Researcher: The target is a DUF3108 domain-containing protein from Pseudomonadota: MAAGLAGAVCGAFPGLAVAATTVRFPIEAANRRFSVLYDGDRIGSHTILSSSANRETVITTEIHLLVKTAFITTYAFAHRSEEVWRMGQLSSMRSDTEEDGESLHVEGRETPQGFRVVSKGRPFFAPAATLTSNSLWTPQVLEQDTVVDAQHGGVIGITSRKYADEELLISGHRVPVTRYTFITPYLAGSIWYDRKSLWVHGEFEHDGTSVRYLLDN

The starting design is a 65-residue minibinder: MTEKEEKEVEKELRKLVKEFNKTDSIKEQVSIYKKIAKVLRDNAEVELDKDQVPLIFVQLLKQFK

Folding the sequences together gives this model.
Amino acid sequence: MAAGLAGAVCGAFPGLAVAATTVRFPIEAANRRFSVLYDGDRIGSHTILSSSANRETVITTEIHLLVKTAFITTYAFAHRSEEVWRMGQLSSMRSDTEEDGESLHVEGRETPQGFRVVSKGRPFFAPAATLTSNSLWTPQVLEQDTVVDAQHGGVIGITSRKYADEELLISGHRVPVTRYTFITPYLAGSIWYDRKSLWVHGEFEHDGTSVRYLLDN
Amino acid sequence: MTEKEEKEVEKELRKLVKEFNKTDSIKEQVSIYKKIAKVLRDNAEVELDKDQVPLIFVQLLKQFK
Repeated sequence: MAAGLAGAVCGAFPGLAVAATTVRFPIEAANRRFSVLYDGDRIGSHTILSSSANRETVITTEIHLLVKTAFITTYAFAHRSEEVWRMGQLSSMRSDTEEDGESLHVEGRETPQGFRVVSKGRPFFAPAATLTSNSLWTPQVLEQDTVVDAQHGGVIGITSRKYADEELLISGHRVPVTRYTFITPYLAGSIWYDRKSLWVHGEFEHDGTSVRYLLDN
Repeated sequence: MTEKEEKEVEKELRKLVKEFNKTDSIKEQVSIYKKIAKVLRDNAEVELDKDQVPLIFVQLLKQFK
């Protein structure tokens, strides 16, 4: 019988608390500009821009939608957010939303107790290194149980399904893509990512109406 | 809620989750999600707000898979 000396190695490294969510590709590649179509008519835009300096990446999202029926505005939505990312994790956020004349401001920041969000004067906690409702630029958002809702406030559940790879015609070119479906309380639909995991197309459902996201040239 | 009523609610939720998992149509997925949300709201001992239903739905999908 041989008692090995290898049994004396302490393997207890408790609290190698890896960040729960680290975005696995360069966030600065997240720049997207979409035209938003409602039943084929362009109603606005959804723009995601990133800027990096001093080991931080700032992601700005702007959404502007205006639906008119017979010259009467039936839906208006404007949203601007700013997210600060460090080391692949969300460090802070703020957003302002106006939806049909009602305004909401959301702020969030990383704390020792998790990601603290304030909307309507009420704090909530999300998991550390949470993603948000604006994180559609990465397919990793679709692998989360919850996200911070930057448009309506709070922490909301997300449910998704990944489908087999397919091809999508984008600007006359066949592009290999992966489709996901997802459901949140405020948005459901299909979203497509290319082989670099970049968001290239969307088709969403809201109250029985199809809203299509076409990537701008 | 009685034990019999709890069993009937669980049976309905399992059926709806199975239907949800079988369809590839986003419109059907949304429709079934709304049915599950109604079952949860109709049978909760406290009123559920719109933020609580999505969280419970995620847990049901994990539990019933």

How does it sit on the target?

Modeller: Its three helices have no reliable placement, so its contacts are unknown. All structures and binding outcomes here are computed, with nothing measured experimentally.

Researcher: The first round puts one mutation in each binder helix. Do K22M, I26M and L55V help or hurt?

Modeller: They hurt predicted binding, so the start remains the parent sequence. Without a dependable pose, contacts cannot say why.

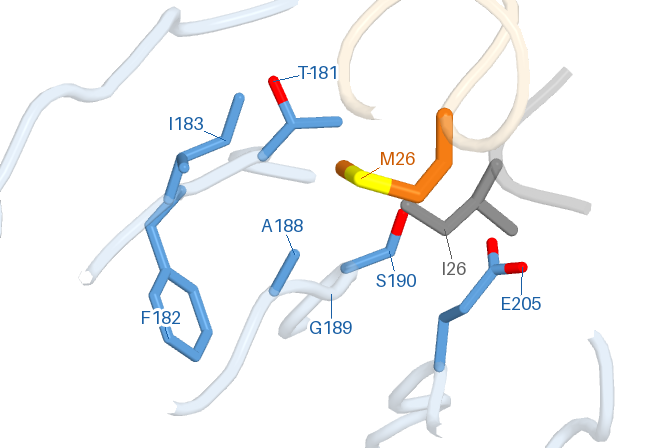
I26M with target Thr181, Ile183 and Glu205, showing the old side chain in gray, the new in orange and target residues in blue. Each close-up shows one of several predicted models, with close polar atoms joined by dashes; the description keeps to bonds found in a majority of the models.

Researcher: Would you keep or drop a variant with F20M, Y33F and L55R, again one per helix?

Modeller: Drop it; modelled binding suffers. Its placement stays uncertain, as does the cause.

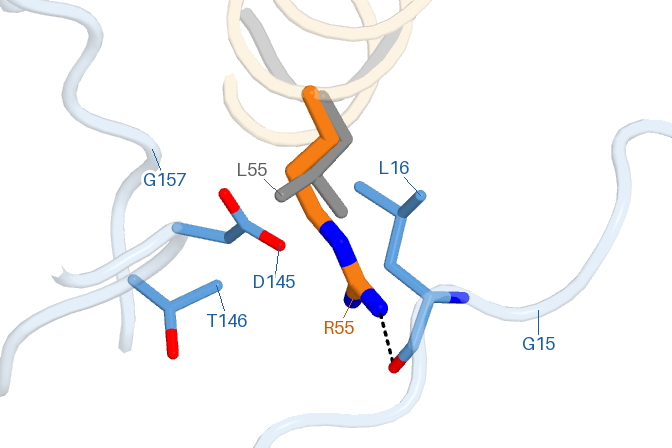
L55R with target Leu16, Asp145 and Thr146, the old binder overlaid on the new pose.

Researcher: Do N21F, V30S and P54I, in helices 1, 2 and 3, compromise recognition?

Modeller: Yes, predicted recognition is compromised, with no settled interface to explain it.

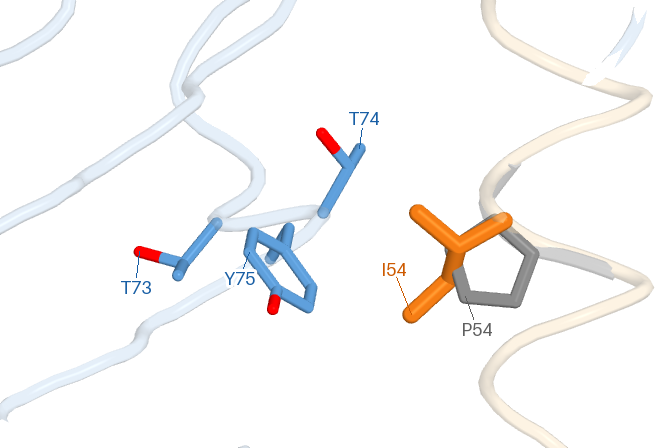
P54I with target Thr73, Thr74 and Tyr75, the old binder overlaid on the new pose.

Researcher: I26P in helix 2 with F57M in helix 3: good idea or bad?

Modeller: Neither, really. Computed binding holds about steady, the pose remains unresolved, and the parent sequence stays.

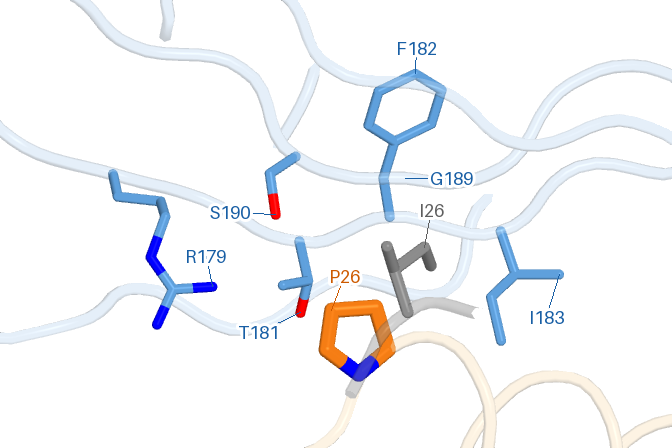
I26P with target Arg179, Thr181 and Ile183.

Researcher: Where does F20Y in helix 1, plus L55F and V58I in helix 3, stand against the parent sequence?

Modeller: About level in the predictions, and still without a clear placement. None is carried forward.

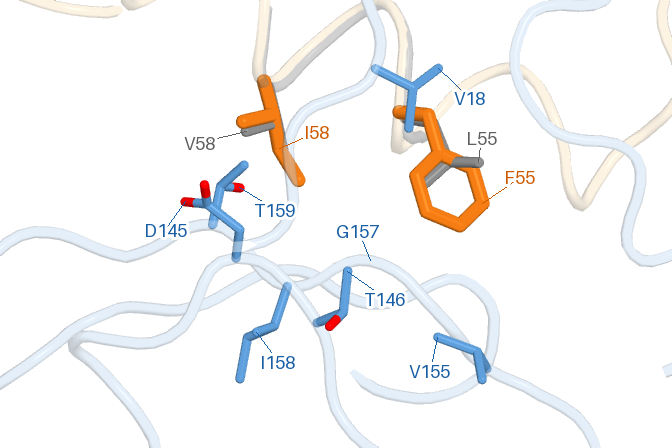
L55F and V58I with target Asp145, Val155 and Ile158, the old binder overlaid on the new pose.

Researcher: With F57M and Q63E, both in helix 3, does the binder become less sticky?

Modeller: No, it is predicted to become far stickier, and this is the new parent sequence. A pose emerges, with Met57 grazing target Thr159 and Glu63 grazing target Leu5. Such faint contacts don't explain the gain, and neither mutation appears alone.

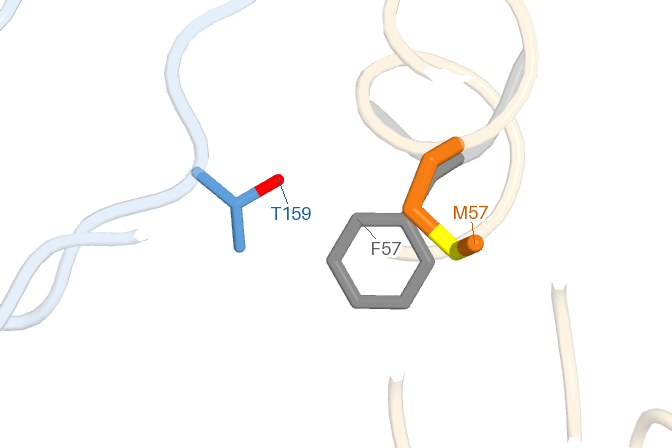
F57M with target Thr159, the old binder overlaid on the new pose.

Researcher: Binder Arg41 in helix 2 and Asp51 in helix 3 have no lasting contacts, while Leu61 rests on target Thr159. Do R41I, D51E and L61M help or hurt?

Modeller: They help predicted binding, and all three join the parent sequence. Ile41 makes no stable contact, Met61 stays on target Thr159, and Glu51 brushes target Gly154 and Val155. Glutamate's extra reach may contribute, but its effect isn't isolated.

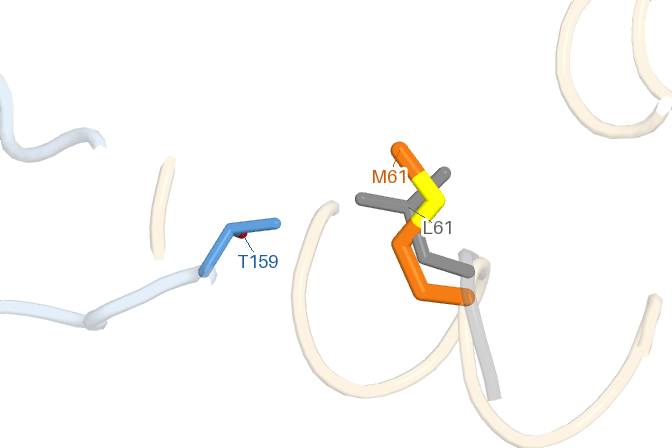
L61M with target Thr159.

Researcher: Binder Tyr33 lies against target Thr159 and Ile183, while Met57 and Leu60 skim target Thr159 and Leu5, respectively. Keep or drop Y33A, M57R and L60Y?

Modeller: Drop them; modelled binding suffers greatly. The pose shifts, leaving Ala33 and Arg57 just reaching target Ile183, and Tyr60 target Phe13. Although Lys62 now meets target Asp145, losing the ring at 33 may leave the target's strands poorly covered.

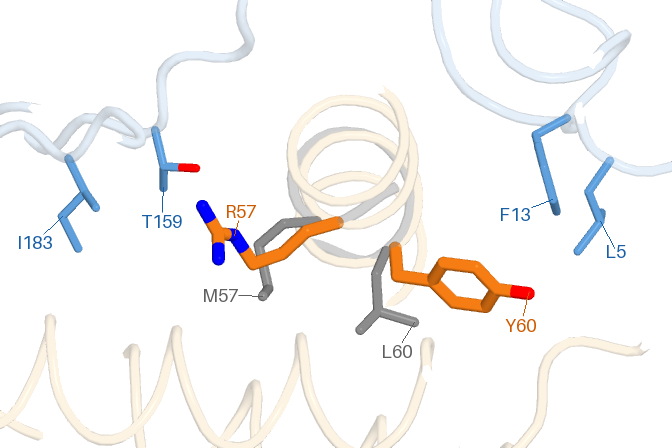
L60Y and M57R with target Leu5, Phe13, Thr159 and Ile183.

Researcher: Binder Asn21 lightly touches target Arg161, and Ile56 sits on target Val9. Do N21E and I56Y compromise recognition?

Modeller: Yes, predicted recognition is compromised, so neither stays. Yet Glu21 forms a salt bridge with target Arg161, and Leu55 gains target Ile156. Tyr56 trades target Val9 for Ala8, Phe13 and Pro14, hydrogen bonding to the target backbone at Ala12 and Phe13. The added contacts leave the decline unexplained.

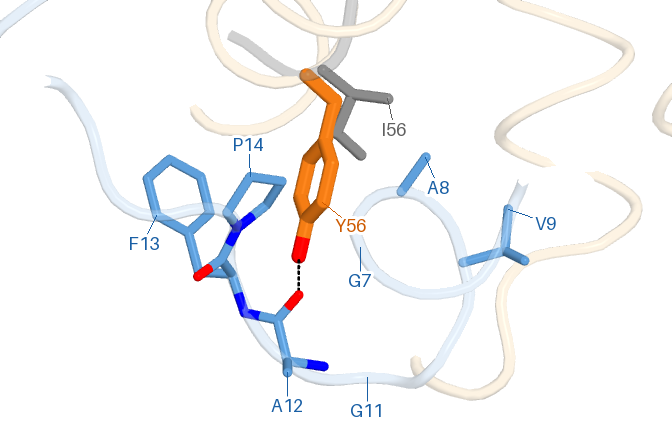
I56Y with target Ala8, Val9, Ala12, Phe13 and Pro14.

Researcher: Binder Glu6 in helix 1 has no regular partner, Pro54 lies on target Gly157 and Pro185, and Met57 grazes target Thr159. E6Q, P54A and M57N: good idea or bad?

Modeller: Good idea; predicted affinity rises, making this the parent sequence. Gln6 meets target Met1, Ala54 keeps target Pro185, and Asn57 still grazes target Thr159. Binder Glu45, Lys50 and Glu51 gain packing against target Ala3, Pro185 and Ile156, respectively. Replacing proline may let helix 3 seat better, though the credit can't be divided.

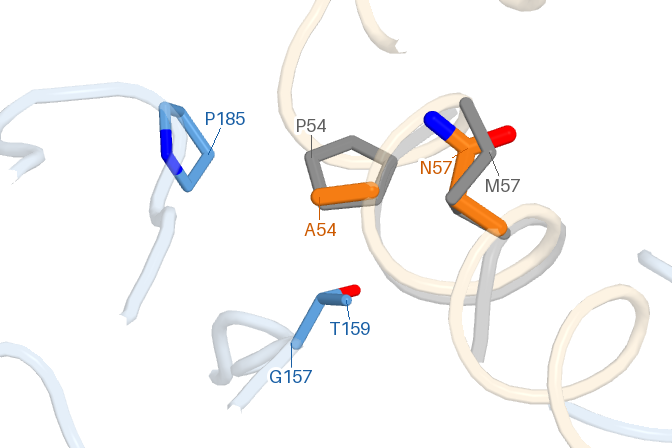
P54A and M57N with target Gly157, Thr159 and Pro185.

Researcher: Binder Tyr33, Leu40 and Leu55 rest on target Ile183, Leu5 and Phe13, respectively. Where do Y33N, L40E and L55Y leave the design?

Modeller: Behind the parent sequence in computed binding, so they are dropped. Asn33 keeps target Ile183, and Tyr55 spans target Phe13, Leu16 and Thr146. But Glu40 loses contact, and binder Glu45 and Glu51 stop packing against target Ala3 and Tyr186. A charged side chain is probably a poor partner for the target's oily Leu5.

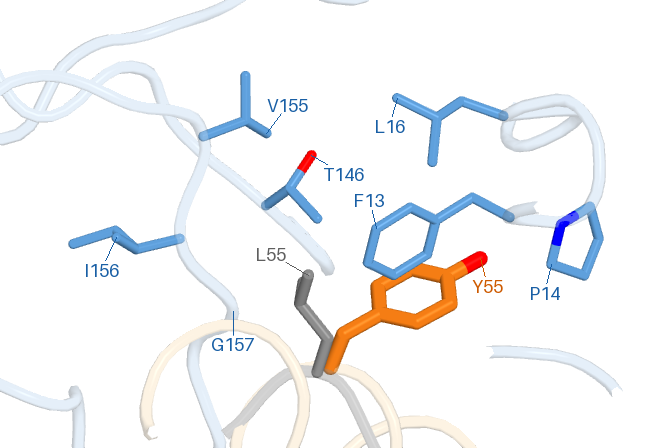
L55Y with target Phe13, Leu16 and Thr146.

Researcher: Binder Lys27 leans on target Glu205, and Val58 nestles against target Asp145, Gly157 and Ile158. Keep or drop K27R with V58F?

Modeller: Drop it; predicted binding suffers badly. Arg27 only skims target Glu205 and Gly208, while Phe58 retains just target Asp145. The same Glu45 and Glu51 packing disappears. The ring may be too bulky for the spot valine occupies, though K27R could share the blame.

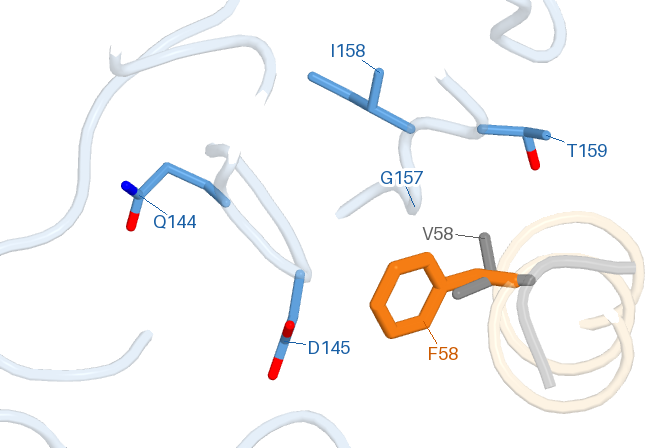
V58F with target Asp145, Gly157 and Ile158.

Researcher: Binder Glu51 lies against target Ile156, Pro185 and Tyr186, hydrogen bonding to that tyrosine, near the target's like-charged Asp149. Lys27 is on target Glu205. Do K27M and E51D compromise recognition?

Modeller: No, predicted recognition is essentially unaffected, and the parent sequence stays. Met27 loses contact, and Asp51 keeps only the hydrogen bond. In a shifted pose, binder Glu45 and Met61 lose their packing, but Ala54 gains target Gly157 and Asn57 hydrogen bonds to target Thr159. Those gains, and less charge repulsion, may offset the losses.

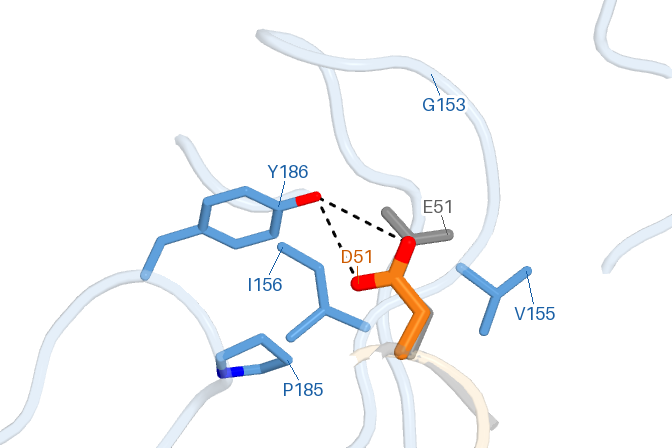
E51D with target Ile156, Pro185 and Tyr186.

Researcher: Binder Ile26 covers target Thr181 and Gly189, Lys62 forms a salt bridge with target Asp145, and Glu51 sits as before. I26V, E51D and K62Q: good idea or bad?

Modeller: Bad idea; modelled binding drops, and none is kept. Val26 retains both partners, Asp51 only hydrogen bonds to target Tyr186, and Gln62 hydrogen bonds to target Asp145. The pose moves, with Phe64 gaining target Leu5 and Glu45 leaving target Ala3. Since E51D also appears in a level variant, the lost salt bridge is a plausible but unproven cause.

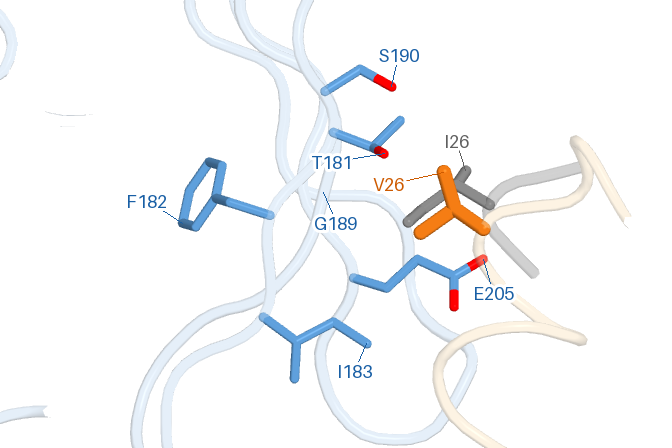
I26V with target Thr181, Ile183 and Gly189.

Researcher: Binder Glu51 has its hydrogen bond to target Tyr186, Leu55 meets target Phe13, and Val58 meets target Asp145, Gly157 and Ile158. With E51M, L55I and V58H, is the binder less sticky?

Modeller: Yes, it is predicted to be less sticky, so the parent sequence stands. Met51 spreads over target His152, Gly153, Gly154, Ile156 and Tyr186 without that hydrogen bond. Ile55 leaves target Phe13 for Val155 and Ile156. His58 touches target Asp145 and Gly157, hydrogen bonding to that aspartate and the target's Ile158 backbone. Binder Tyr33 and Ala54 gain target Thr159 and Gly157. Perhaps the lost interactions matter more, but the contacts don't settle it.

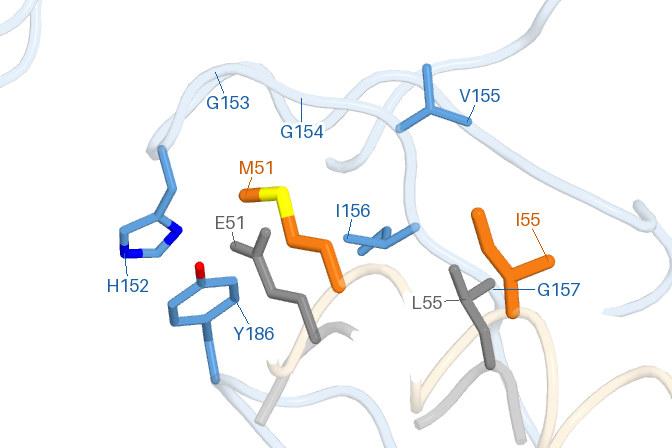
E51M and L55I with target His152, Val155, Ile156 and Tyr186.

Researcher: Which design is best overall?

Modeller: The one from round ten, carrying E6Q, R41I, D51E, P54A, F57N, L61M and Q63E relative to the start. Its predicted binding is far better than the start's, and its interface is confidently modelled: MTEKEQKEVEKELRKLVKEFNKTDSIKEQVSIYKKIAKVLIDNAEVELDKEQVALINVQLMKEFK

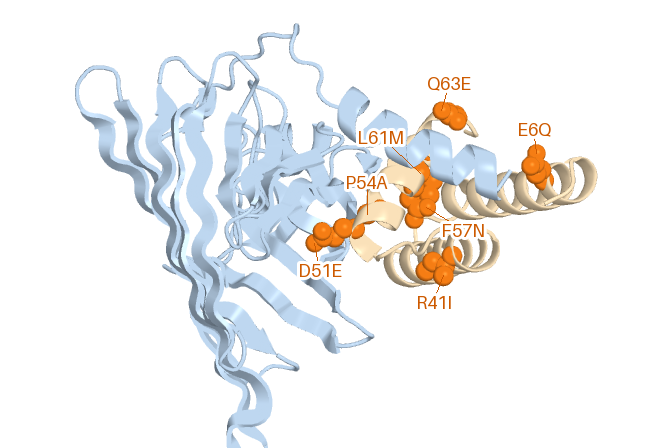
The final complex, with the target pale blue, the binder pale orange and side chains that differ from the start as orange spheres.

Researcher: What does this target want from a binder?

Modeller: The predictions favor nonpolar cover for its strands: binder Phe20, Val30 and Tyr33 on target Ile183, Ile26 on target Thr181 and Gly189, and Met61 on target Thr159. Compact side chains seem to suit binder position 54, by target Pro185, and 58, by target Gly157. The target's helical Leu5, Val9 and Phe13 take aliphatic partners, binder Leu40, Ile56 and Leu55.

Polar contacts complete the modelled interface. Binder Asp24 and Lys62 supply opposite charges for target Arg161 and Asp145, Gln29 hydrogen bonds to target Tyr163 and Thr181, and an acid at binder 51 hydrogen bonds to target Tyr186.

The predictions disfavor binder variants with a small residue at 33, an acid at 40, a ring at 56 or 58, or no positive charge at 62. These mutations all come in combinations, so each warning is an inference. Overall, the predictions favor preserving this fit over simply adding contacts.